The binder covers a largely helical surface of a bacterial Xaa-Pro dipeptidyl-peptidase-like domain-containing protein, where aliphatic side chains and a tryptophan lie among arginines and aspartates. It is a 72-residue minibinder that initially meets this surface with helix 1, helix 3 and its C-terminal loop.

Target sequence: MQTEPIPILVPGNGTVLAGRVYGQPADPAVRRPVVLVTGSWLTVKEQMAHVYAEALAERGCTAITFDFAGFGESEGAPRQAELPSRKIADIGSAARFAATLAVSGPSGVGYLGVCASAQYALAAIAAGAPITSFASVAGWFHDPATVAPFYGGIDGVRARLDRARDAVARYRASGEVVTVPAYAEGDERAAMFLSLDYYADPARGAVPEWTNAMAELSWWHWLGFDGLTAASRVGVPTLLVHGDDCVFPGNVESVRDRLTGPVETVWSRGGQTDFYDRPEQVERAADAAAEHFRRTLGAGDA

Starting binder sequence: MKIDNENVEDVVDEVRELMRQIPDGEIDPEELMEIIEEWIKETKNKKIKKTLKIFLLFLEYYAEDDDDIIDI

In silico complex, binder last:
Amino acid sequence: MQTEPIPILVPGNGTVLAGRVYGQPADPAVRRPVVLVTGSWLTVKEQMAHVYAEALAERGCTAITFDFAGFGESEGAPRQAELPSRKIADIGSAARFAATLAVSGPSGVGYLGVCASAQYALAAIAAGAPITSFASVAGWFHDPATVAPFYGGIDGVRARLDRARDAVARYRASGEVVTVPAYAEGDERAAMFLSLDYYADPARGAVPEWTNAMAELSWWHWLGFDGLTAASRVGVPTLLVHGDDCVFPGNVESVRDRLTGPVETVWSRGGQTDFYDRPEQVERAADAAAEHFRRTLGAGDA
Amino acid sequence: MKIDNENVEDVVDEVRELMRQIPDGEIDPEELMEIIEEWIKETKNKKIKKTLKIFLLFLEYYAEDDDDIIDI
Repeated sequence: MQTEPIPILVPGNGTVLAGRVYGQPADPAVRRPVVLVTGSWLTVKEQMAHVYAEALAERGCTAITFDFAGFGESEGAPRQAELPSRKIADIGSAARFAATLAVSGPSGVGYLGVCASAQYALAAIAAGAPITSFASVAGWFHDPATVAPFYGGIDGVRARLDRARDAVARYRASGEVVTVPAYAEGDERAAMFLSLDYYADPARGAVPEWTNAMAELSWWHWLGFDGLTAASRVGVPTLLVHGDDCVFPGNVESVRDRLTGPVETVWSRGGQTDFYDRPEQVERAADAAAEHFRRTLGAGDA
Repeated sequence: MKIDNENVEDVVDEVRELMRQIPDGEIDPEELMEIIEEWIKETKNKKIKKTLKIFLLFLEYYAEDDDDIIDI
């Protein structure tokens, strides 16, 4: 039986994060696998993270969402800045918090990352976050070389780095956070400039809680991030749900090949944003993820 | 120093390892740029050459005044 999500405060790295708990048992003697859930870059907990937290709760997990520092209802400055190191630190703090909750099982805490937060969760695990089971859904894993063609190659990267430098200078001089749209189809300055109906449609991702903006200083941190090499230091059981029409399927294969522990892959049809809210993709991914977490967080020896 | 391999992932790992030495003063960013420029001349692999050019670009910003960018 599904209950309304409960607001909670999650400790960040020097900040307070706004979160929600899904599927908390009414009977305190009942234990469920505990799974942290986060979404893509520039998003808030009311978007795809909500969809997967709800789906996991329906499948026997207790799910916890939160807004990263600088986004949504969470503290943090600069606002709307996609800073991989800050998000990785938030994941570590959220995981340490979740691991101390009485409702956590003895096998620890799981993490489900959709799109960009999948690579941040991977890095956080490699850095010692107490996450004992990991799932990636339509995971965005990049490094500077594999992401550059997406932004027009070296010339497009240079243009974005120049704007990031200018944005940092303005931030330091006056505290102004220069932003571009997070999503604007056909606007080459936007963070997401391709047609993505998910972010255009109020019935999908264009929810009132979402601020459609990216701090432009983000480009340096985003384009320079290495989301791949940490996999060689990750030995926790891992599920990779992806498809040929999702982002960077070759990078997901590289992550699979670098992981040092058990790994399962589930290839599914559908484009990237279909995995954010389309019933076919969400149901298949959530079925696989819930079984993965049941096996790995409930048994201790799966 | 020479590139001995043709695997893009190994090149990324090697460059990352050298860049990690910059904050400790073990390698100067301009010295690393010279090393990467020599690797660009030596490699016959088009993917590796493109990868090295991307890293060289980031080092140009790092060498100029990039503590402000990185520290955000």

All structures and effects reported here are computed predictions, plausible but untested by experiment. Residues cited with numbers up to 72 belong to the binder, and those with higher numbers to the target. Each mutant is compared with the parent sequence, the best design at that point.

The mutant carrying F58->K and I69->R is a far poorer predicted binder than the starting design. In the parent, F58 on helix 3 rests against target L161, W220, L223 and G224, while I69 in the loop lies against R165 and W220. The mutant cannot be placed reliably on the target. A charge in a nonpolar patch and an arginine near R165 are both plausible causes, and neither mutation is kept.

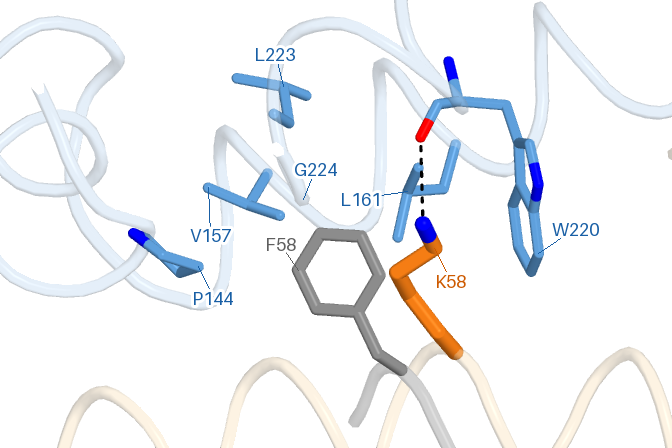
F58->K beside target L161, W220, L223 and G224, with the old side chain in gray, the new one in orange and target residues in blue. Each close-up shows one of several predicted models, with close polar atoms joined by dashes; the description keeps to bonds found in a majority of the models.

D65->M is predicted to strengthen binding. The aspartate on helix 3 has no lasting contact with the target, whereas methionine reaches A164, R165, V168 and W220, probably covering nonpolar surface that a short, charged side chain cannot use. The binder also shifts: F58 gains P144, E64 lies against R165 and forms a backbone hydrogen bond to R172, and D68 loses its salt bridge to R172. This mutant becomes the parent sequence.

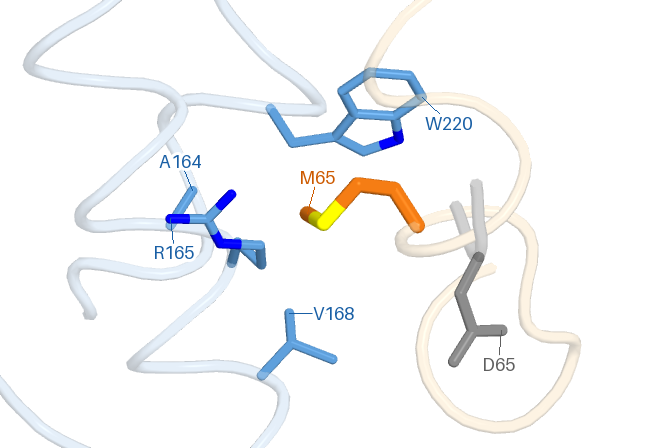
D65->M with target A164, R165, V168 and W220, the old binder superimposed on the new pose.

With E9->H and I70->Y, predicted binding is weaker. E9 on helix 1 hydrogen-bonds to target S254, but histidine only grazes S254 and R258. In the loop, tyrosine loses the marginal contact that I70 makes with H221. The E64 hydrogen bond to R172 also disappears, so lost polar contacts may explain the decline. The parent is retained.

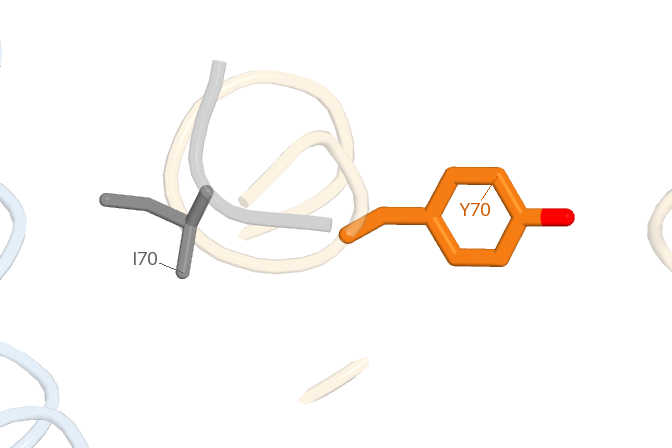
I70->Y with the old binder superimposed on the new pose and no target residue near enough to show.

The combination of R20->N and Y61->E underperforms in silico by a wide margin and is discarded. Y61 on helix 3 lies across target L161, D162, R165 and W220 and hydrogen-bonds to D162. Glutamate keeps L161 and forms a salt bridge with R165, but gives up the ring's broad packing and brings a negative charge close to D162. That exchange is the likelier cause, although N20 on helix 1 also loses a hydrogen bond to T229.

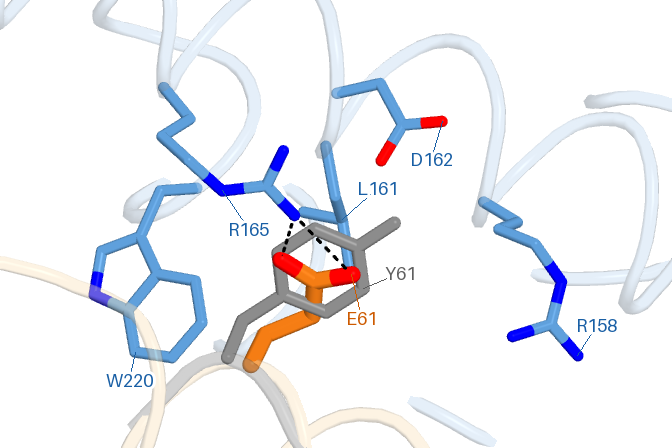
Y61->E among target L161, D162, R165 and W220.

Together, I54->V, F58->R, E60->W and Y61->V are predicted to weaken binding greatly. All lie on helix 3, where the parent's I54 meets target P144, A148 and I154, E60 pairs with R158, and F58 and Y61 share L161 and W220. No dependable bound arrangement emerges. Smaller side chains and a charge at position 58 probably disrupt this face, and the parent stands.

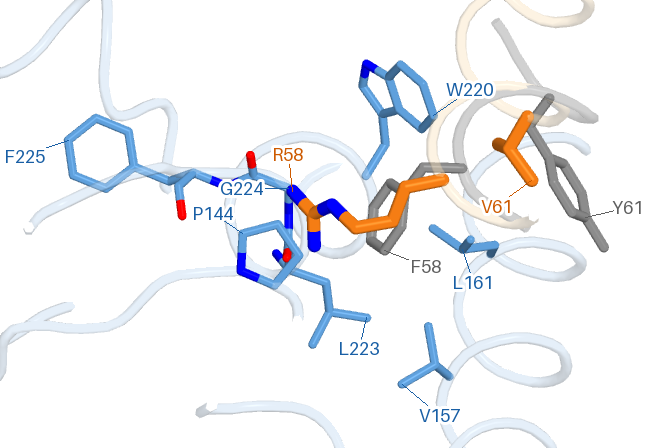
F58->R and Y61->V overlaid on the parent's pose, near target P144, L161, W220 and L223.

Predicted binding is essentially unchanged by D13->A, Y61->F, M65->L and I72->L, which are not adopted. Alanine removes a helix 1 salt bridge to target R258, and position 72 stays free of the target. F61 loses the hydrogen bond to D162 but still contacts L161, D162 and W220, while L65 retains R165, V168 and W220 and adds a backbone hydrogen bond to W220. This suggests that an aromatic ring at 61 and nonpolar bulk at 65 matter more than the exact residues.

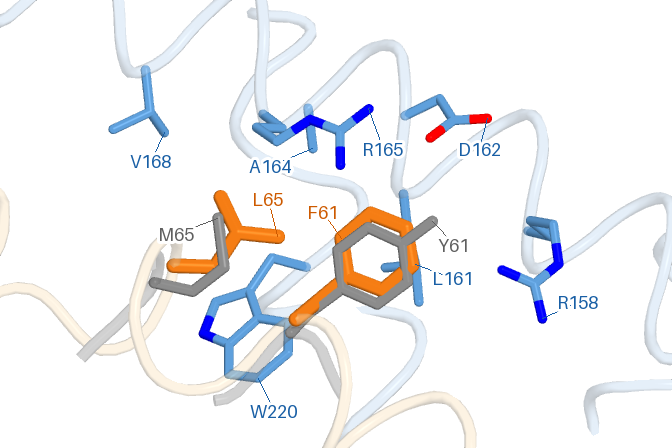
M65->L and Y61->F with target L161, D162, R165, V168 and W220.

The single mutant I72->E performs about as well as the parent in silico. Neither side chain at the end of the loop holds a contact with the target, which probably explains why a charge is tolerated. The R20 hydrogen bond to T229 is lost without evident cost, and the parent keeps I72.

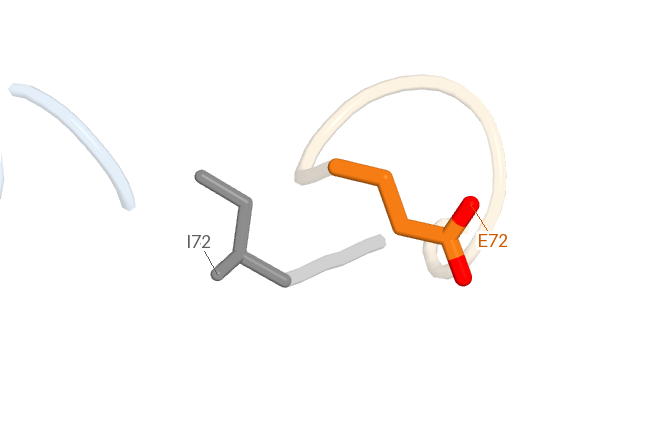
I72->E, with the old binder overlaid on the new pose and no target residue within drawing range.

R16->S with L57->E gives a much poorer predicted binder, which is not carried forward. L57 on helix 3 sits among target I154, V157, R158 and L161. Glutamate forms a salt bridge with R158 but loses V157 and L161, and E60 loses its own bridge to R158. On helix 1, serine still touches D226 but lacks the arginine's salt bridge to it and hydrogen bond to the G224 backbone. Either mutation could contribute, and the new ion pair seems unable to offset the losses.

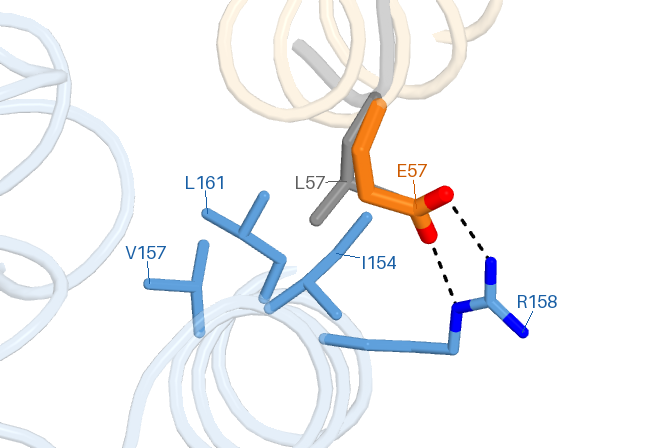
L57->E among target I154, V157, R158 and L161.

Predicted binding is far weaker for the mutant with F55->I, F58->V, E60->D and D67->W. In the parent, both phenylalanines touch target P144, F58 extends to L161 and W220, E60 pairs with R158, and D67 only brushes R172. The mutant has no trustworthy placement to compare. Smaller, beta-branched residues may fill the surface poorly and destabilize helix 3. The parent remains in place.

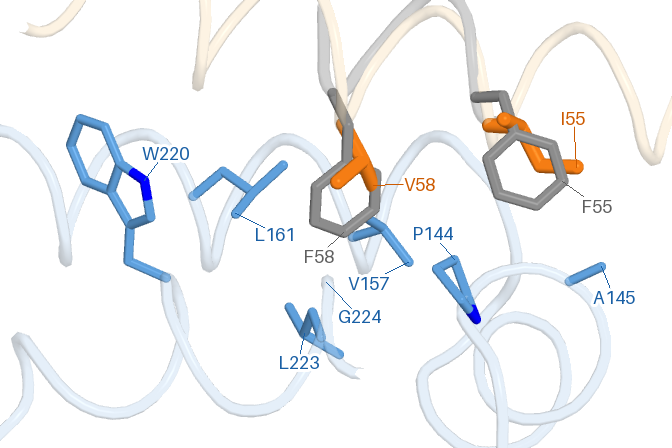
F58->V and F55->I near target P144, A145, L161 and W220.

E9->D, R20->E, D67->S and D71->N leave predicted binding about the same and are not retained. Hydrogen bonds from E9 to target S254, R20 to T229 and D71 to S85 all vanish, as do the faint D67 contact with R172 and the E64 salt bridge to R165. These polar contacts appear dispensable, perhaps because water replaces them readily. Loss of the S254 bond alone is therefore unlikely to explain the earlier result with E9->H and I70->Y.

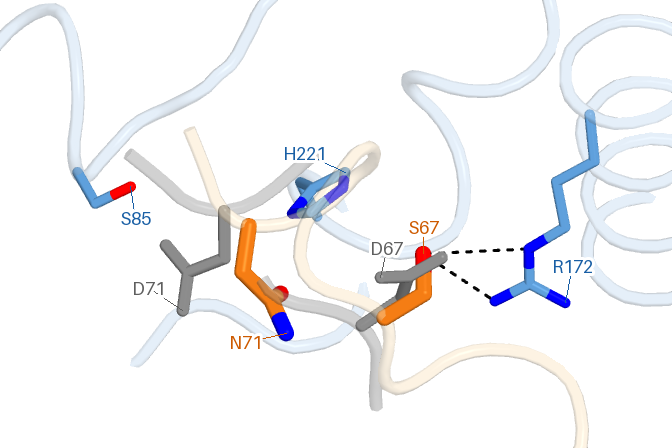
D71->N and D67->S with target S85, R172 and H221.

The mutant with F55->Y and F58->L outperforms the parent in silico. Y55 keeps the contact with target P144. L58 holds P144, L161, W220 and G224 while giving up V157 and L223, and binder Y62 now settles against W220. Leucine is nonpolar, unlike lysine or arginine, and longer and better suited to a helix than valine, which may explain its fit. The contributions of the two mutations cannot be separated, and both enter the parent sequence.

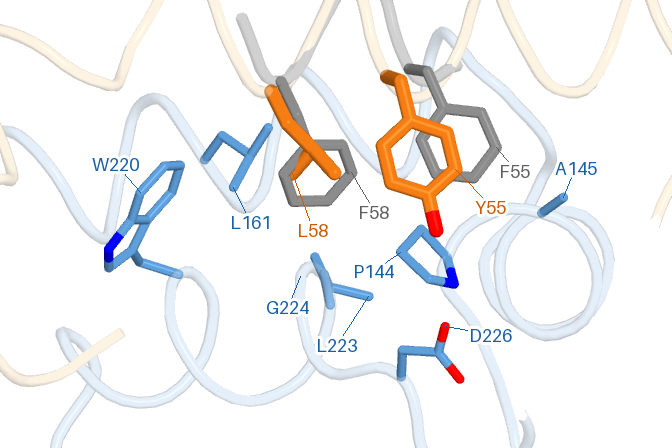
F58->L and F55->Y beside target P144, L161, W220 and G224.

I54->L, Y55->D, Y61->Q and D71->S are jointly predicted to weaken binding, so the parent is kept. L54 trades target I154 for A145 and V157, while D55 scarcely reaches P144. Q61 retains L161, R165 and W220 and hydrogen-bonds to the L161 backbone, but loses D162. S71 drops the loop's contacts with S85 and H221. Removing aromatic surface from helix 3 is a reasonable explanation, though no mutation is isolated.

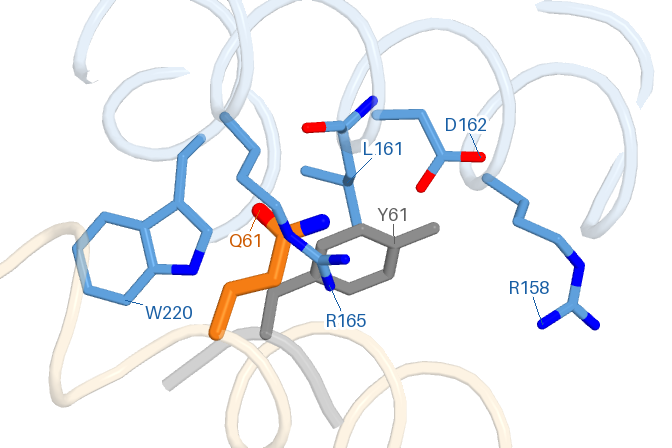
Y61->Q among target L161, D162, R165 and W220.

With R16->S, T51->I, D68->N and I72->L, predicted binding is stronger. I51 on helix 3 meets target A145 as threonine does, and may suit its methyl group better. S16 gives up the hydrogen bond to G224 and most contact with D226, and neither N68 nor L72 engages the target. Elsewhere, L58 gains L223 and a backbone hydrogen bond to W220, while E60 loses its bridge to R158. The contacts do not single out a cause, and all four mutations pass into the parent sequence. Tolerance of S16 here points to L57->E as the main liability in their earlier pairing.

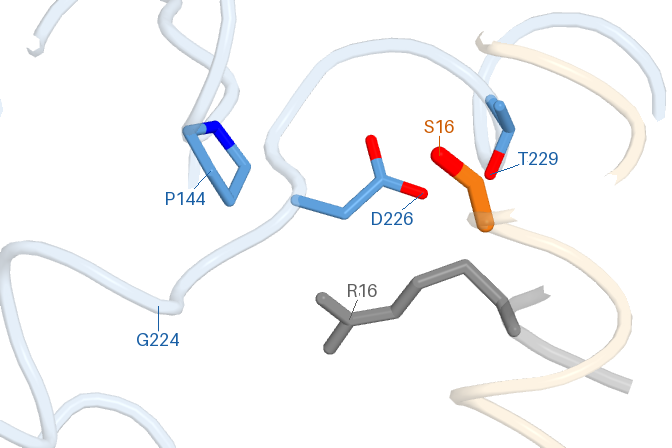
R16->S with target P144, G224, D226 and T229.

The V12->A and L57->H mutant is a far poorer predicted binder and is set aside. Position 12 on helix 1 only skims target D143 and A145 with either residue. H57 keeps I154 and hydrogen-bonds to R158 but, like glutamate, loses V157 and L161. The repeated pattern suggests that this site needs nonpolar packing, although an effect of A12 on the binder's fold is not excluded.

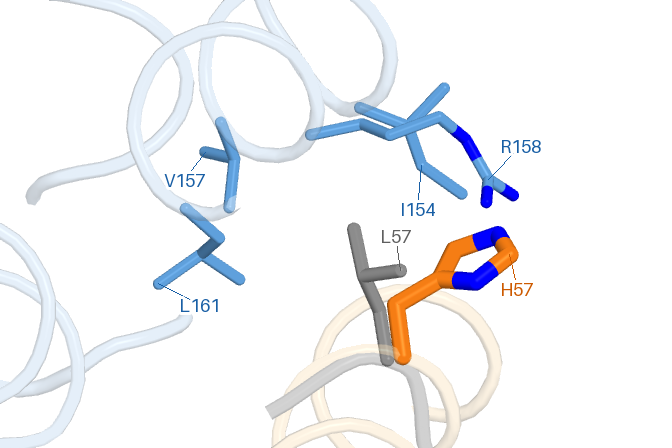
L57->H beside target I154, V157, R158 and L161.

Combining K53->E, I54->P, L57->R and E64->I makes predicted binding much weaker, and the parent is unchanged. Before mutation, K53 lies at the edge of target I154, binder I54 and L57 cover the nonpolar surface around it, and E64 contacts R165 and R172. Afterwards the model finds no convincing complex. Proline probably distorts helix 3, and arginine at 57 would put a positive charge in a nonpolar site beside R158.

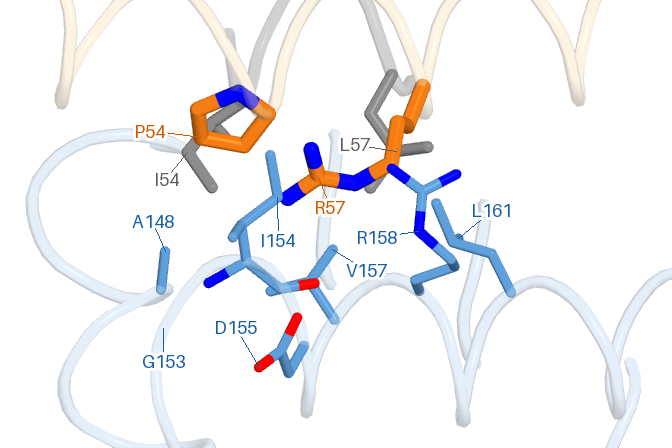
I54->P and L57->R overlaid on the parent's pose, near target A148, I154, V157, R158 and L161.

The best design overall carries R16->S, T51->I, F55->Y, F58->L, D65->M, D68->N and I72->L. It is a far better predicted binder than the starting design, and its interface is modelled with confidence.

Final binder sequence: MKIDNENVEDVVDEVSELMRQIPDGEIDPEELMEIIEEWIKETKNKKIKKILKIYLLLLEYYAEMDDNIIDL

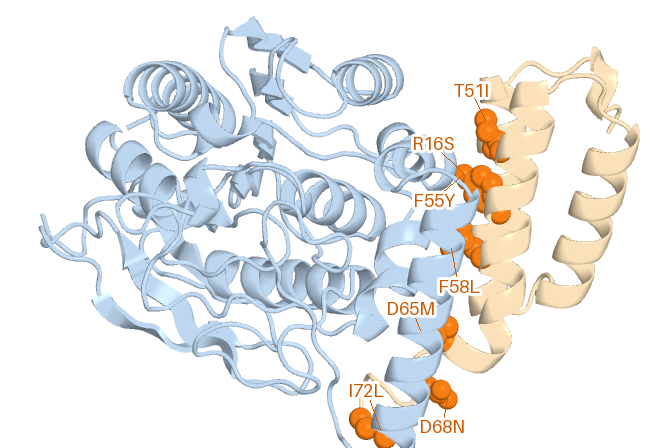
The whole final complex, with the target in pale blue, the binder in pale orange and side chains that differ from the start as orange spheres.

For this target, the predictions favor a continuous, largely nonpolar face on binder helix 3. I51, I54 and Y55 cover the region of target P144, A145 and A148. Leucine at 57 reaches V157 and L161, and leucine at 58 fits among P144, L161, W220 and L223. An aromatic ring, tyrosine or phenylalanine, is preferred at 61, with Y62 alongside on W220. Position 65 favors methionine or leucine against V168 and W220, and D65->M is the only gain traceable to a single mutation.

Polar contacts from helix 1 and the C-terminal loop appear more replaceable. The predictions argue against charged or polar side chains at 57, charged or short branched ones at 58, loss of the ring at 61, and proline within helix 3, although each appears only alongside other mutations. At 57 and 61, a new salt bridge or hydrogen bond does not seem to repay the packing it displaces.